User: The site on human Protein Hikeshi (HIKESHI) mixes hydrophobic side chains and loop backbone with acidic residues. How does a binder cover the greasy part while accommodating the charges beside it?

The target sequence is: MFGCLVAGRLVQTAAQQVAEDKFVFDLPDYESINHVVVFMLGTIPFPEGMGGSVYFSYPDSNGMPVWQLLGFVTNGKPSAIFKISGLKSGEGSQHPFGAMNIVRTPSVAQIGISVELLDSMAQQTPVGNAAVSSVDSFTQFTQKMLDNFYNFASSFAVSQAQMTPSPSEMFIPANVVLKWYENFQRRLAQNPLFW

The starting design, a 97-residue helical minibinder, is: SDRERLILLAKWAAILLRKALRLARQGNTEEAKELIEKAILYLRRIEKLATTPEEEEIVEQAIEAAQEALQLLEQGKPDEVEEILREAIELLEELIQ

Folding the sequences together gives this model.
């Protein structure tokens, strides 16, 4: 259903389902994290009229979870980047994870996703300026994404002798993928903000 | 895979039915019916993906329960809808297992 990515870490795609409509990712060593990417995973989008409210939770000085609303993911905006570096000492937000809160190890934070009606989400206000990317974090994320994409796509490359045309299948020549990768990598190295 | 798609559809259907149950408790009958109708569309897609007699029986029972919930809402009997929706949700949880 959902994915969670921190620059320099493996992507998480196996959220812990804590209720029918609530999903959680653990973030070990959260104090070193500045940005988190949350995205829709899989081929089946939210039902019409629904979306996801995204929360960040960290343990306070007493080890009790403090939850903050970061923002939203929807079918119209299926991925978002959230800045969490400034949120590690803020006040809590109203949140739907109350009775399902579990005391965590002091160095572990959480990303919570609550599936909700869009009308309900429209009444919620995210904390501060959480939906921001920094140049350094974005550059690292983009590099890791490019490396991952290239390695994944090239693992499906086939020779011309192995290609079998199918009305339901499409193929990309491996050299097109490599050319895209090299061009994007070069542009990013020259100007991390060219996007 | 068909199994991964079945599980995703069942999870979405369970969320729709749980939200419909909440709306029915609030007296929001028309909105509850809309969500149950959407859930039935997901159950029909699950029915097409079911490959075992056990899966086919579970989804058939879930469809019947959801259709009964619609009838009870049409009859102005929202209190009886909660038990039927809970049964449908439990059937979907069996599909997810």
């Amino acid at each position: 259903m959902f994915g969670c990515l921190v620059a320099g870490r493996l992507v998480q795609t196996a959220a812990q389902q804590v209720a029918e409509d609530k999903f959680v990712f653990d973030l070990p060593d959260y104090e070193s994290i500045n940005h988190v990417v949350v995205f829709m995973l899989g081929t089946i989008p939210f039902p019409e009229g629904m979306g996801g409210s995204v929360y960040f939770s960290y343990p306070d000085s007493n080890g009790m979870p403090v939850w903050q609303l970061l923002g939203f993911v929807t079918n119209g905006k299926p991925s978002a980047i959230f800045k969490i570096s400034g949120l590690k000492s803020g006040e809590g937000s109203q949140h739907p994870f109350g009775a399902m809160n579990i005391v965590r190890t002091p160095s572990v934070a959480q990303i919570g996703i609550s599936v909700e009606l869009l009308d309900s989400m429209a009444q919620q206000t995210p904390v501060g300026n959480a939906a921001v990317s920094s140049v350094d974090s974005f550059t690292q994320f983009t590099q890791k994404m490019l490396d991952n994409f290239y390695n994944f796509a090239s693992s499906f490359a086939v020779s011309q002798a192995q290609m079998t045309p199918s009305p339901s299948e499409m193929f990309i020549p491996a050299n097109v993928v490599l050319k895209w990768y090299e061009n994007f990598q070069r542009r990013l190295a020259q100007n991390p903000l060219f996007w | 895979s068909d199994r991964e798609r079945l599980i995703l559809l069942a999870k979405w259907a369970a969320i729709l039915l749980r939200k419909a149950l909440r709306l029915a408790r609030q007296g929001n009958t028309e909105e509850a019916k809309e969500l149950i109708e959407k859930a039935i569309l997901y159950l029909r897609r699950i029915e097409k993906l079911a490959t075992t007699p056990e899966e086919e029986e579970i989804v058939e029972q879930a469809i019947e329960a959801a259709q009964e919930a619609l009838q009870l809402l049409e009859q102005g009997k929202p209190d009886e809808v909660e038990e039927i929706l809970r049964e449908a949700i439990e059937l979907l949880e069996e599909l997810i297992q």

Expert: The starting design relies mostly on helix 1. Its Leu8, Leu9, Trp12 and Leu16 lie along the target loop from Ile44 to Pro47, while its Arg18 and Lys19 form salt bridges with target Glu20 and Asp21. Every structure and binding outcome here is a prediction from a modelled interface, not a measurement.

User: How does binding shift, if at all, with L23Y and R86Q?

Expert: It is predicted to shift slightly downward, so the parent sequence stays. Binder Leu23 has no lasting contact with the target, and the larger Tyr23 only grazes target Leu117. Position 86, on binder helix 4, engages nothing as either residue. Binder Ile15 and Arg18 gain packing against target Met1 and Glu20, respectively, so the contacts don't explain the dip.

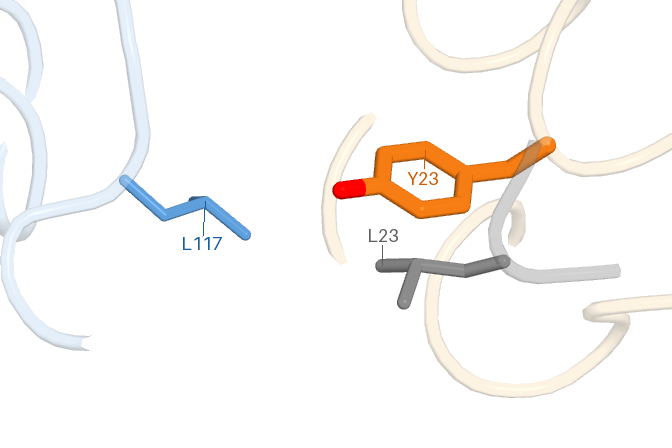
L23Y is shown near target Leu117, with the old side chain gray, the new one orange and the target blue. Here and below, any dashes link polar atoms that lie close in one sampled model; only those that persist from model to model count as bonds in the text.

User: Does the variant with L8T and R86Q bind less or more avidly than the parent sequence?

Expert: More avidly, by prediction, and both mutations carry forward. The smaller, more polar Thr8 on helix 1 still rests against target Ile44. Binder Arg5 now reaches Ile44 too, while binder Trp12 loses its packing and backbone hydrogen bond there. Since binder Gln86 makes no contact, Thr8 is the likelier cause, though it is not tested alone.

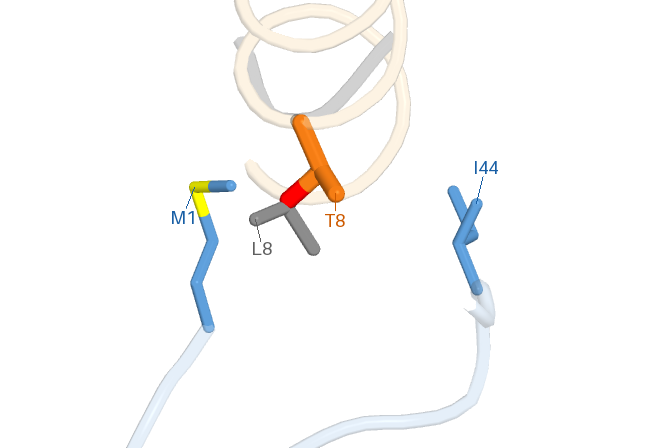
L8T is shown with target Met1 and Ile44.

User: Do T8L, E31K and E34R reduce affinity?

Expert: Yes, they reduce predicted affinity, and none is kept. Binder Leu8 touches target Met1 and Ile44, and Ile44 regains binder Trp12 while losing Arg5. On helix 2, Lys31 forms a salt bridge with target Asp119, and Arg34 finds no partner. The bridge looks favorable, so undoing Thr8 may be the cost, but the effects can't be separated.

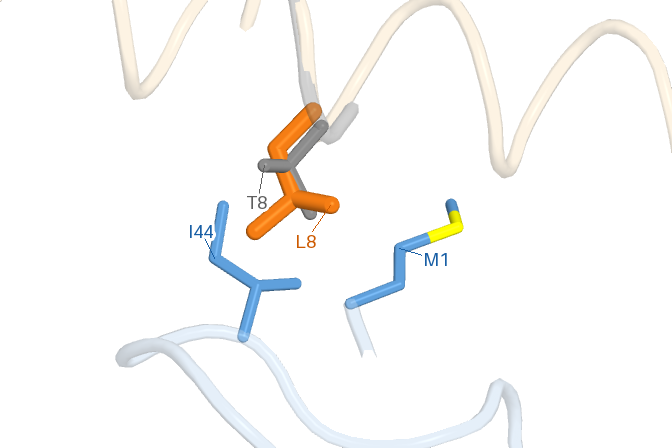
T8L is shown with target Met1 and Ile44.

User: Is T8L with R45L harmful or helpful to the complex?

Expert: Very harmful in the prediction, so the parent sequence stands. No reliable bound arrangement emerges, leaving no new contacts to read. Binder Thr8 contacts target Ile44 in the parent, whereas Arg45 on binder helix 2 has no steady partner, so any harm from replacing it is presumably indirect.

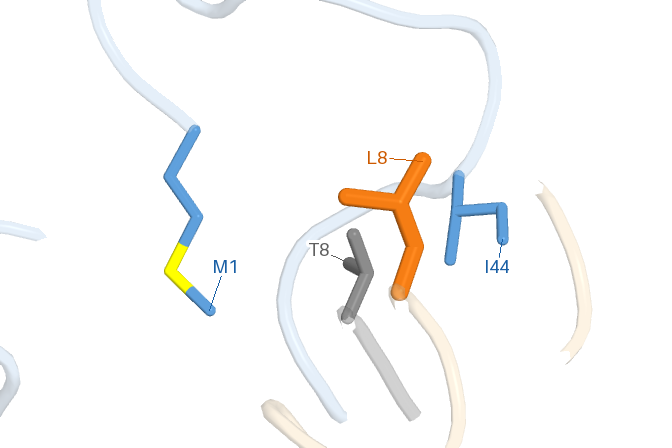
T8L is shown beside target Met1 and Ile44.

User: Does the variant with T8L and I15M lose or gain affinity?

Expert: It loses a great deal of predicted affinity and is dropped. In the parent sequence, Ile15 on helix 1 nestles among target Glu20, Asp21, Met50 and Val115, but the variant can't be placed on the target with confidence. A long, flexible methionine may fit there less well than a branched isoleucine, although T8L could share the blame.

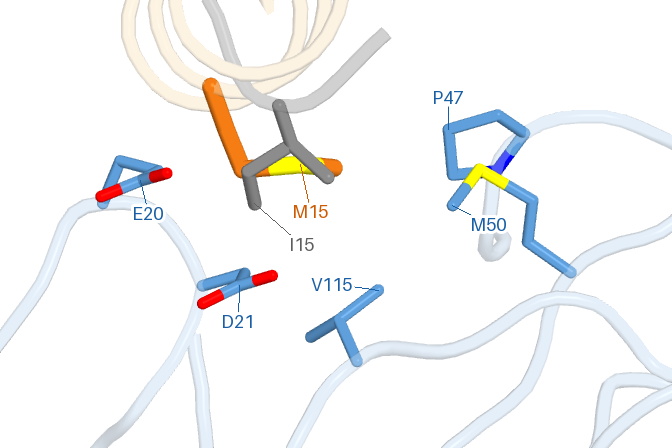
I15M is shown among target Glu20, Asp21, Pro47, Met50 and Val115.

User: Which way, if any, does binding shift with R22E, E31R and E93K?

Expert: Modelled binding shifts sharply upward, and this becomes the parent sequence. On helix 4, Glu93 holds a negative charge near target Glu20, whereas Lys93 lies against that residue and forms a salt bridge. On helix 2, Arg31 pairs with target Asp119, where Glu31 has no partner. Binder Trp12 also recovers its contacts with target Ile44.

Binder position 22 merely trades one like-charge neighbor, target Lys22, for another, target Asp21. Turning repulsion into attraction at Glu20 is a plausible main cause, but no mutation is isolated.

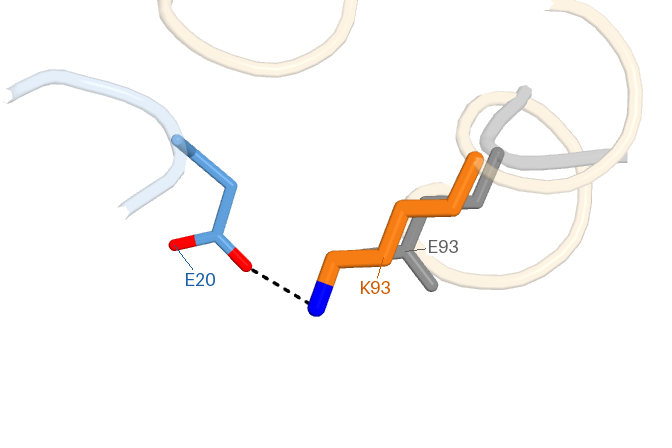
E93K is shown with target Glu20.

User: With T8I and Q26R, is binding less or more avid?

Expert: It is expected to be about equally avid, and the parent sequence stays. Binder Ile8 adds target Met1 to its Ile44 contact, but binder Trp12 loses its packing and hydrogen bond at Ile44, so the changes may cancel. Position 26 on helix 1 stays clear of the target as either residue.

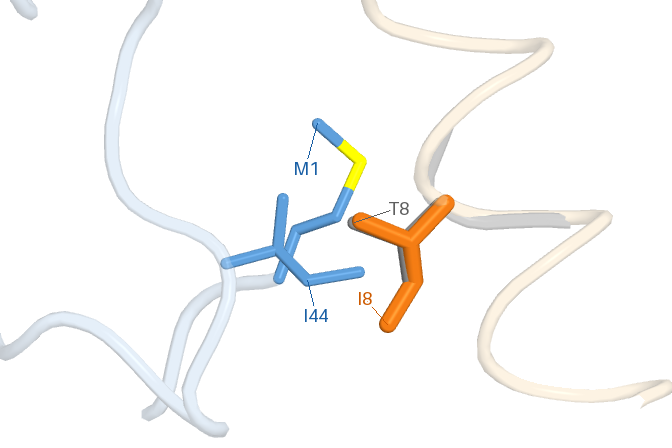
T8I is shown with target Met1 and Ile44.

User: Does T8I with L41E reduce affinity?

Expert: No, computed affinity stays about level, and the pair is not kept. Binder Ile8 meets target Ile44 as Thr8 does, though binder Trp12 loses its packing there. Position 41 on helix 2 has no steady target contact before or after, which may be why it tolerates a charge.

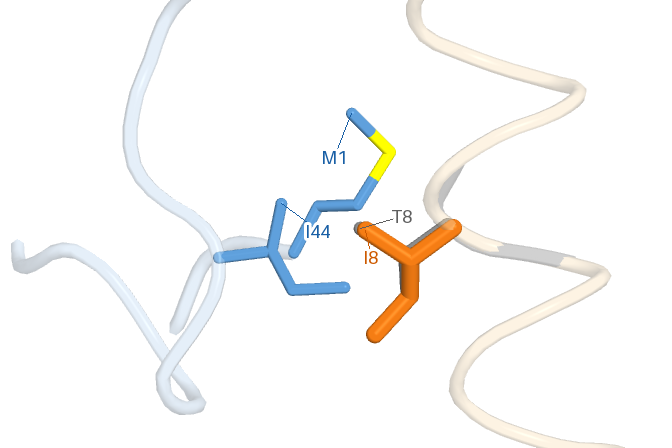
T8I is shown beside target Met1 and Ile44.

User: Is L23M alone harmful or helpful?

Expert: Neither; it is predicted to be roughly neutral, so the parent sequence is unchanged. Leucine and methionine at this helix 1 position both just brush target Leu117. Packing lapses between binder Trp12 and target Ile44, and between binder Leu35 and target Leu117, at no evident cost.

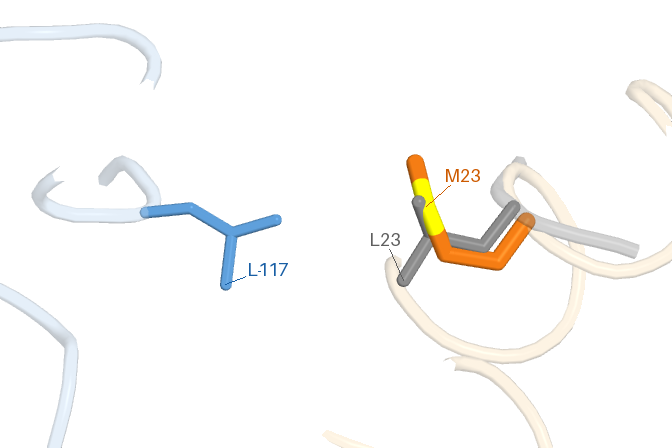
L23M is shown with target Leu117.

User: Is affinity lost or gained with T8I, L35F and L41E?

Expert: A little predicted affinity is lost, and the variant is set aside. Phe35 on helix 2 leans on target Leu117, as Leu35 does, and binder Ile8 touches target Met1 as well as Ile44. However, binder Trp12 loses target Met40, and binder Leu16 loses target Met50. Because T8I with L41E is neutral, L35F is the likely cause, perhaps because its bulky ring unsettles the packing of helix 1.

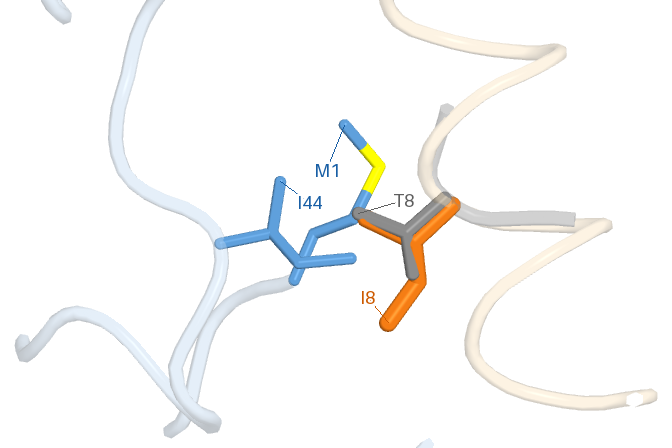
T8I is shown near target Met1 and Ile44.

User: Does binding shift with K38M?

Expert: It doesn't shift appreciably in the prediction, and Lys38 stays. That helix 2 lysine donates a hydrogen bond to the backbone of target Glu48. Methionine can't, and instead lies against target Pro47 and Glu48. This packing may offset the lost bond, along with the loss of binder Trp12's packing against target Ile44 and binder Arg31's bridge to target Asp119.

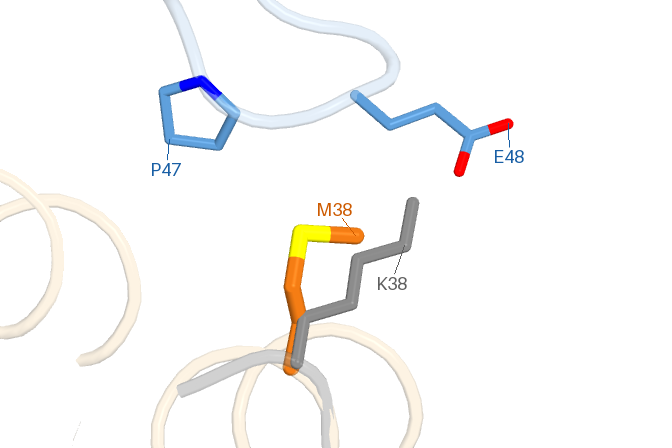
K38M is shown with target Pro47 and Glu48.

User: Does the variant with L23M, Q26R and I96Y bind less or more avidly?

Expert: Slightly more avidly, as modelled, and all three join the parent sequence. Binder Met23 skims target Leu117, Arg26 makes no contact, and binder Leu35 loses its hold on Leu117. On helix 4, Tyr96 lightly touches target Gln17 and Glu20, which Ile96 does not. L23M is neutral alone and Q26R is neutral alongside T8I, which points tentatively to the tyrosine.

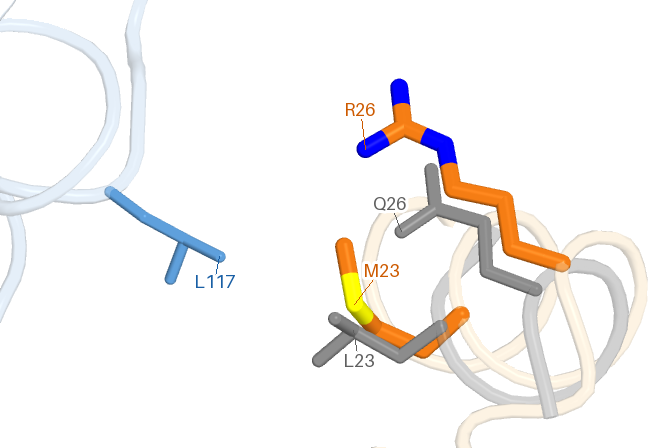
L23M and Q26R are shown with target Leu117.

User: Do W12F, L16M and R18Y reduce affinity?

Expert: No, predicted affinity is about the same, and the parent sequence stays. All three sit on helix 1. Phe12 keeps Trp12's contacts with target Met1, Pro45, Phe46 and Pro47 and touches Ile44, but loses Met40 and Val115. Lacking the indole NH, it also gives up the hydrogen bonds to the target backbone.

Binder Met16 keeps target Pro47 but loses Met50, and binder Tyr18 replaces the salt bridge to target Glu20 with packing against Glu20 and Asp21. Binder Ile15 loses target Glu20 and Met50, while binder Glu22 escapes the like charge of target Asp21. Aromatic packing and reduced repulsion may balance the losses.

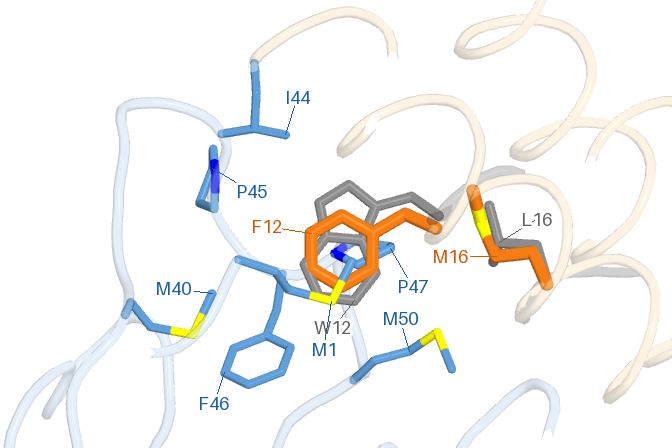
W12F and L16M are shown with target Met1, Met40, Ile44 to Pro47, and Met50.

User: Are K11L and W12I harmful or helpful together?

Expert: They are predicted to be very harmful, and neither is kept. On helix 1, Ile12 retains only target Pro47 from the tryptophan's broad footprint. Binder Leu11 loses Lys11's contact with target Met1 and only grazes Gln17, Glu20 and Ile44. Binder Arg5 and Leu9 leave target Ile44, while binder Lys19 comes near target Lys22 and pairs with Glu116, suggesting that the helix shifts. Losing the aromatic ring is a likely cause, though K11L may contribute.

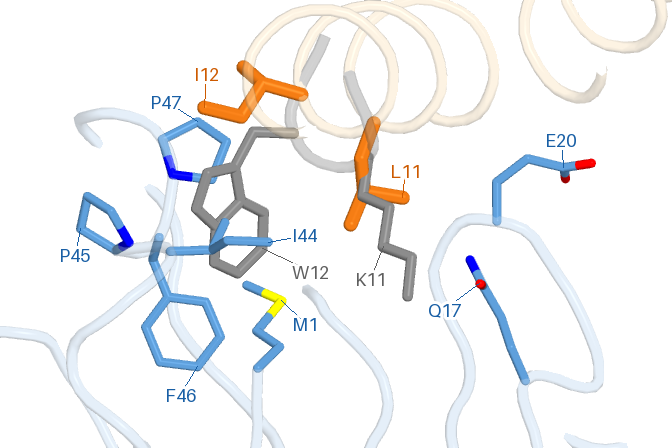
W12I and K11L are shown with target Met1, Gln17, Glu20, and Ile44 to Pro47.

User: Which design is best overall, and what does this target want from a binder?

Expert: The best carries L8T, R22E, L23M, Q26R, E31R, R86Q, E93K and I96Y. It is predicted to bind far better than the start, with a confidently modelled interface.

Its sequence is: SDRERLITLAKWAAILLRKALEMARRGNTERAKELIEKAILYLRRIEKLATTPEEEEIVEQAIEAAQEALQLLEQGKPDEVEEILQEAIELLKELYQ

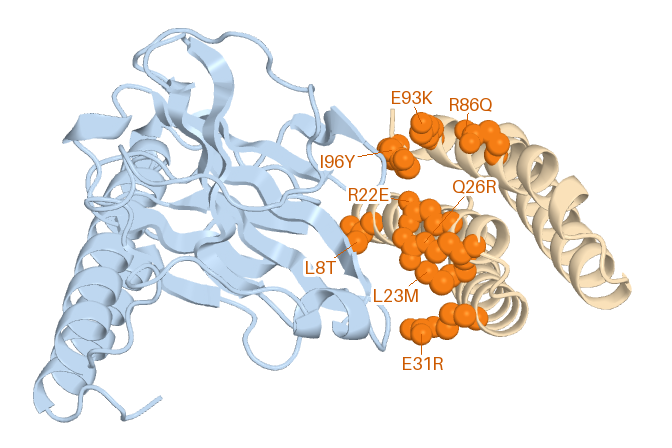
The final complex is shown with the target pale blue, the binder pale orange and the side chains that differ from the start as orange spheres.

The predictions favor an interface carried by binder helix 1, with an aromatic side chain at position 12 against the target's Ile44 to Pro47 loop. Tryptophan also hydrogen-bonds to the backbone there, though phenylalanine is tolerated in the combination tried. Binder Ile15 and Leu16 cover target Val115, Met50 and Pro47, binder Lys11 meets target Met1, and binder Arg5, Thr8 and Leu9 gather around target Ile44. Isoleucine appears acceptable at position 8.

Around that core, the predictions favor positive charges facing the target's acids: binder Arg18 and Lys93 at Glu20, Lys19 at Asp21 and Arg31 at Asp119. Not every bridge seems essential, since those from Arg18 and Arg31 each vanish in a neutral variant. Binder position 38 accepts lysine or methionine.

The predictions disfavor variants that restore Leu8, especially with I15M or R45L, as well as K11L with W12I and, mildly, variants with Tyr23 or Phe35. They also suggest avoiding an acid at binder position 93, opposite target Glu20. Each of these cautions rests on mutations made in combination.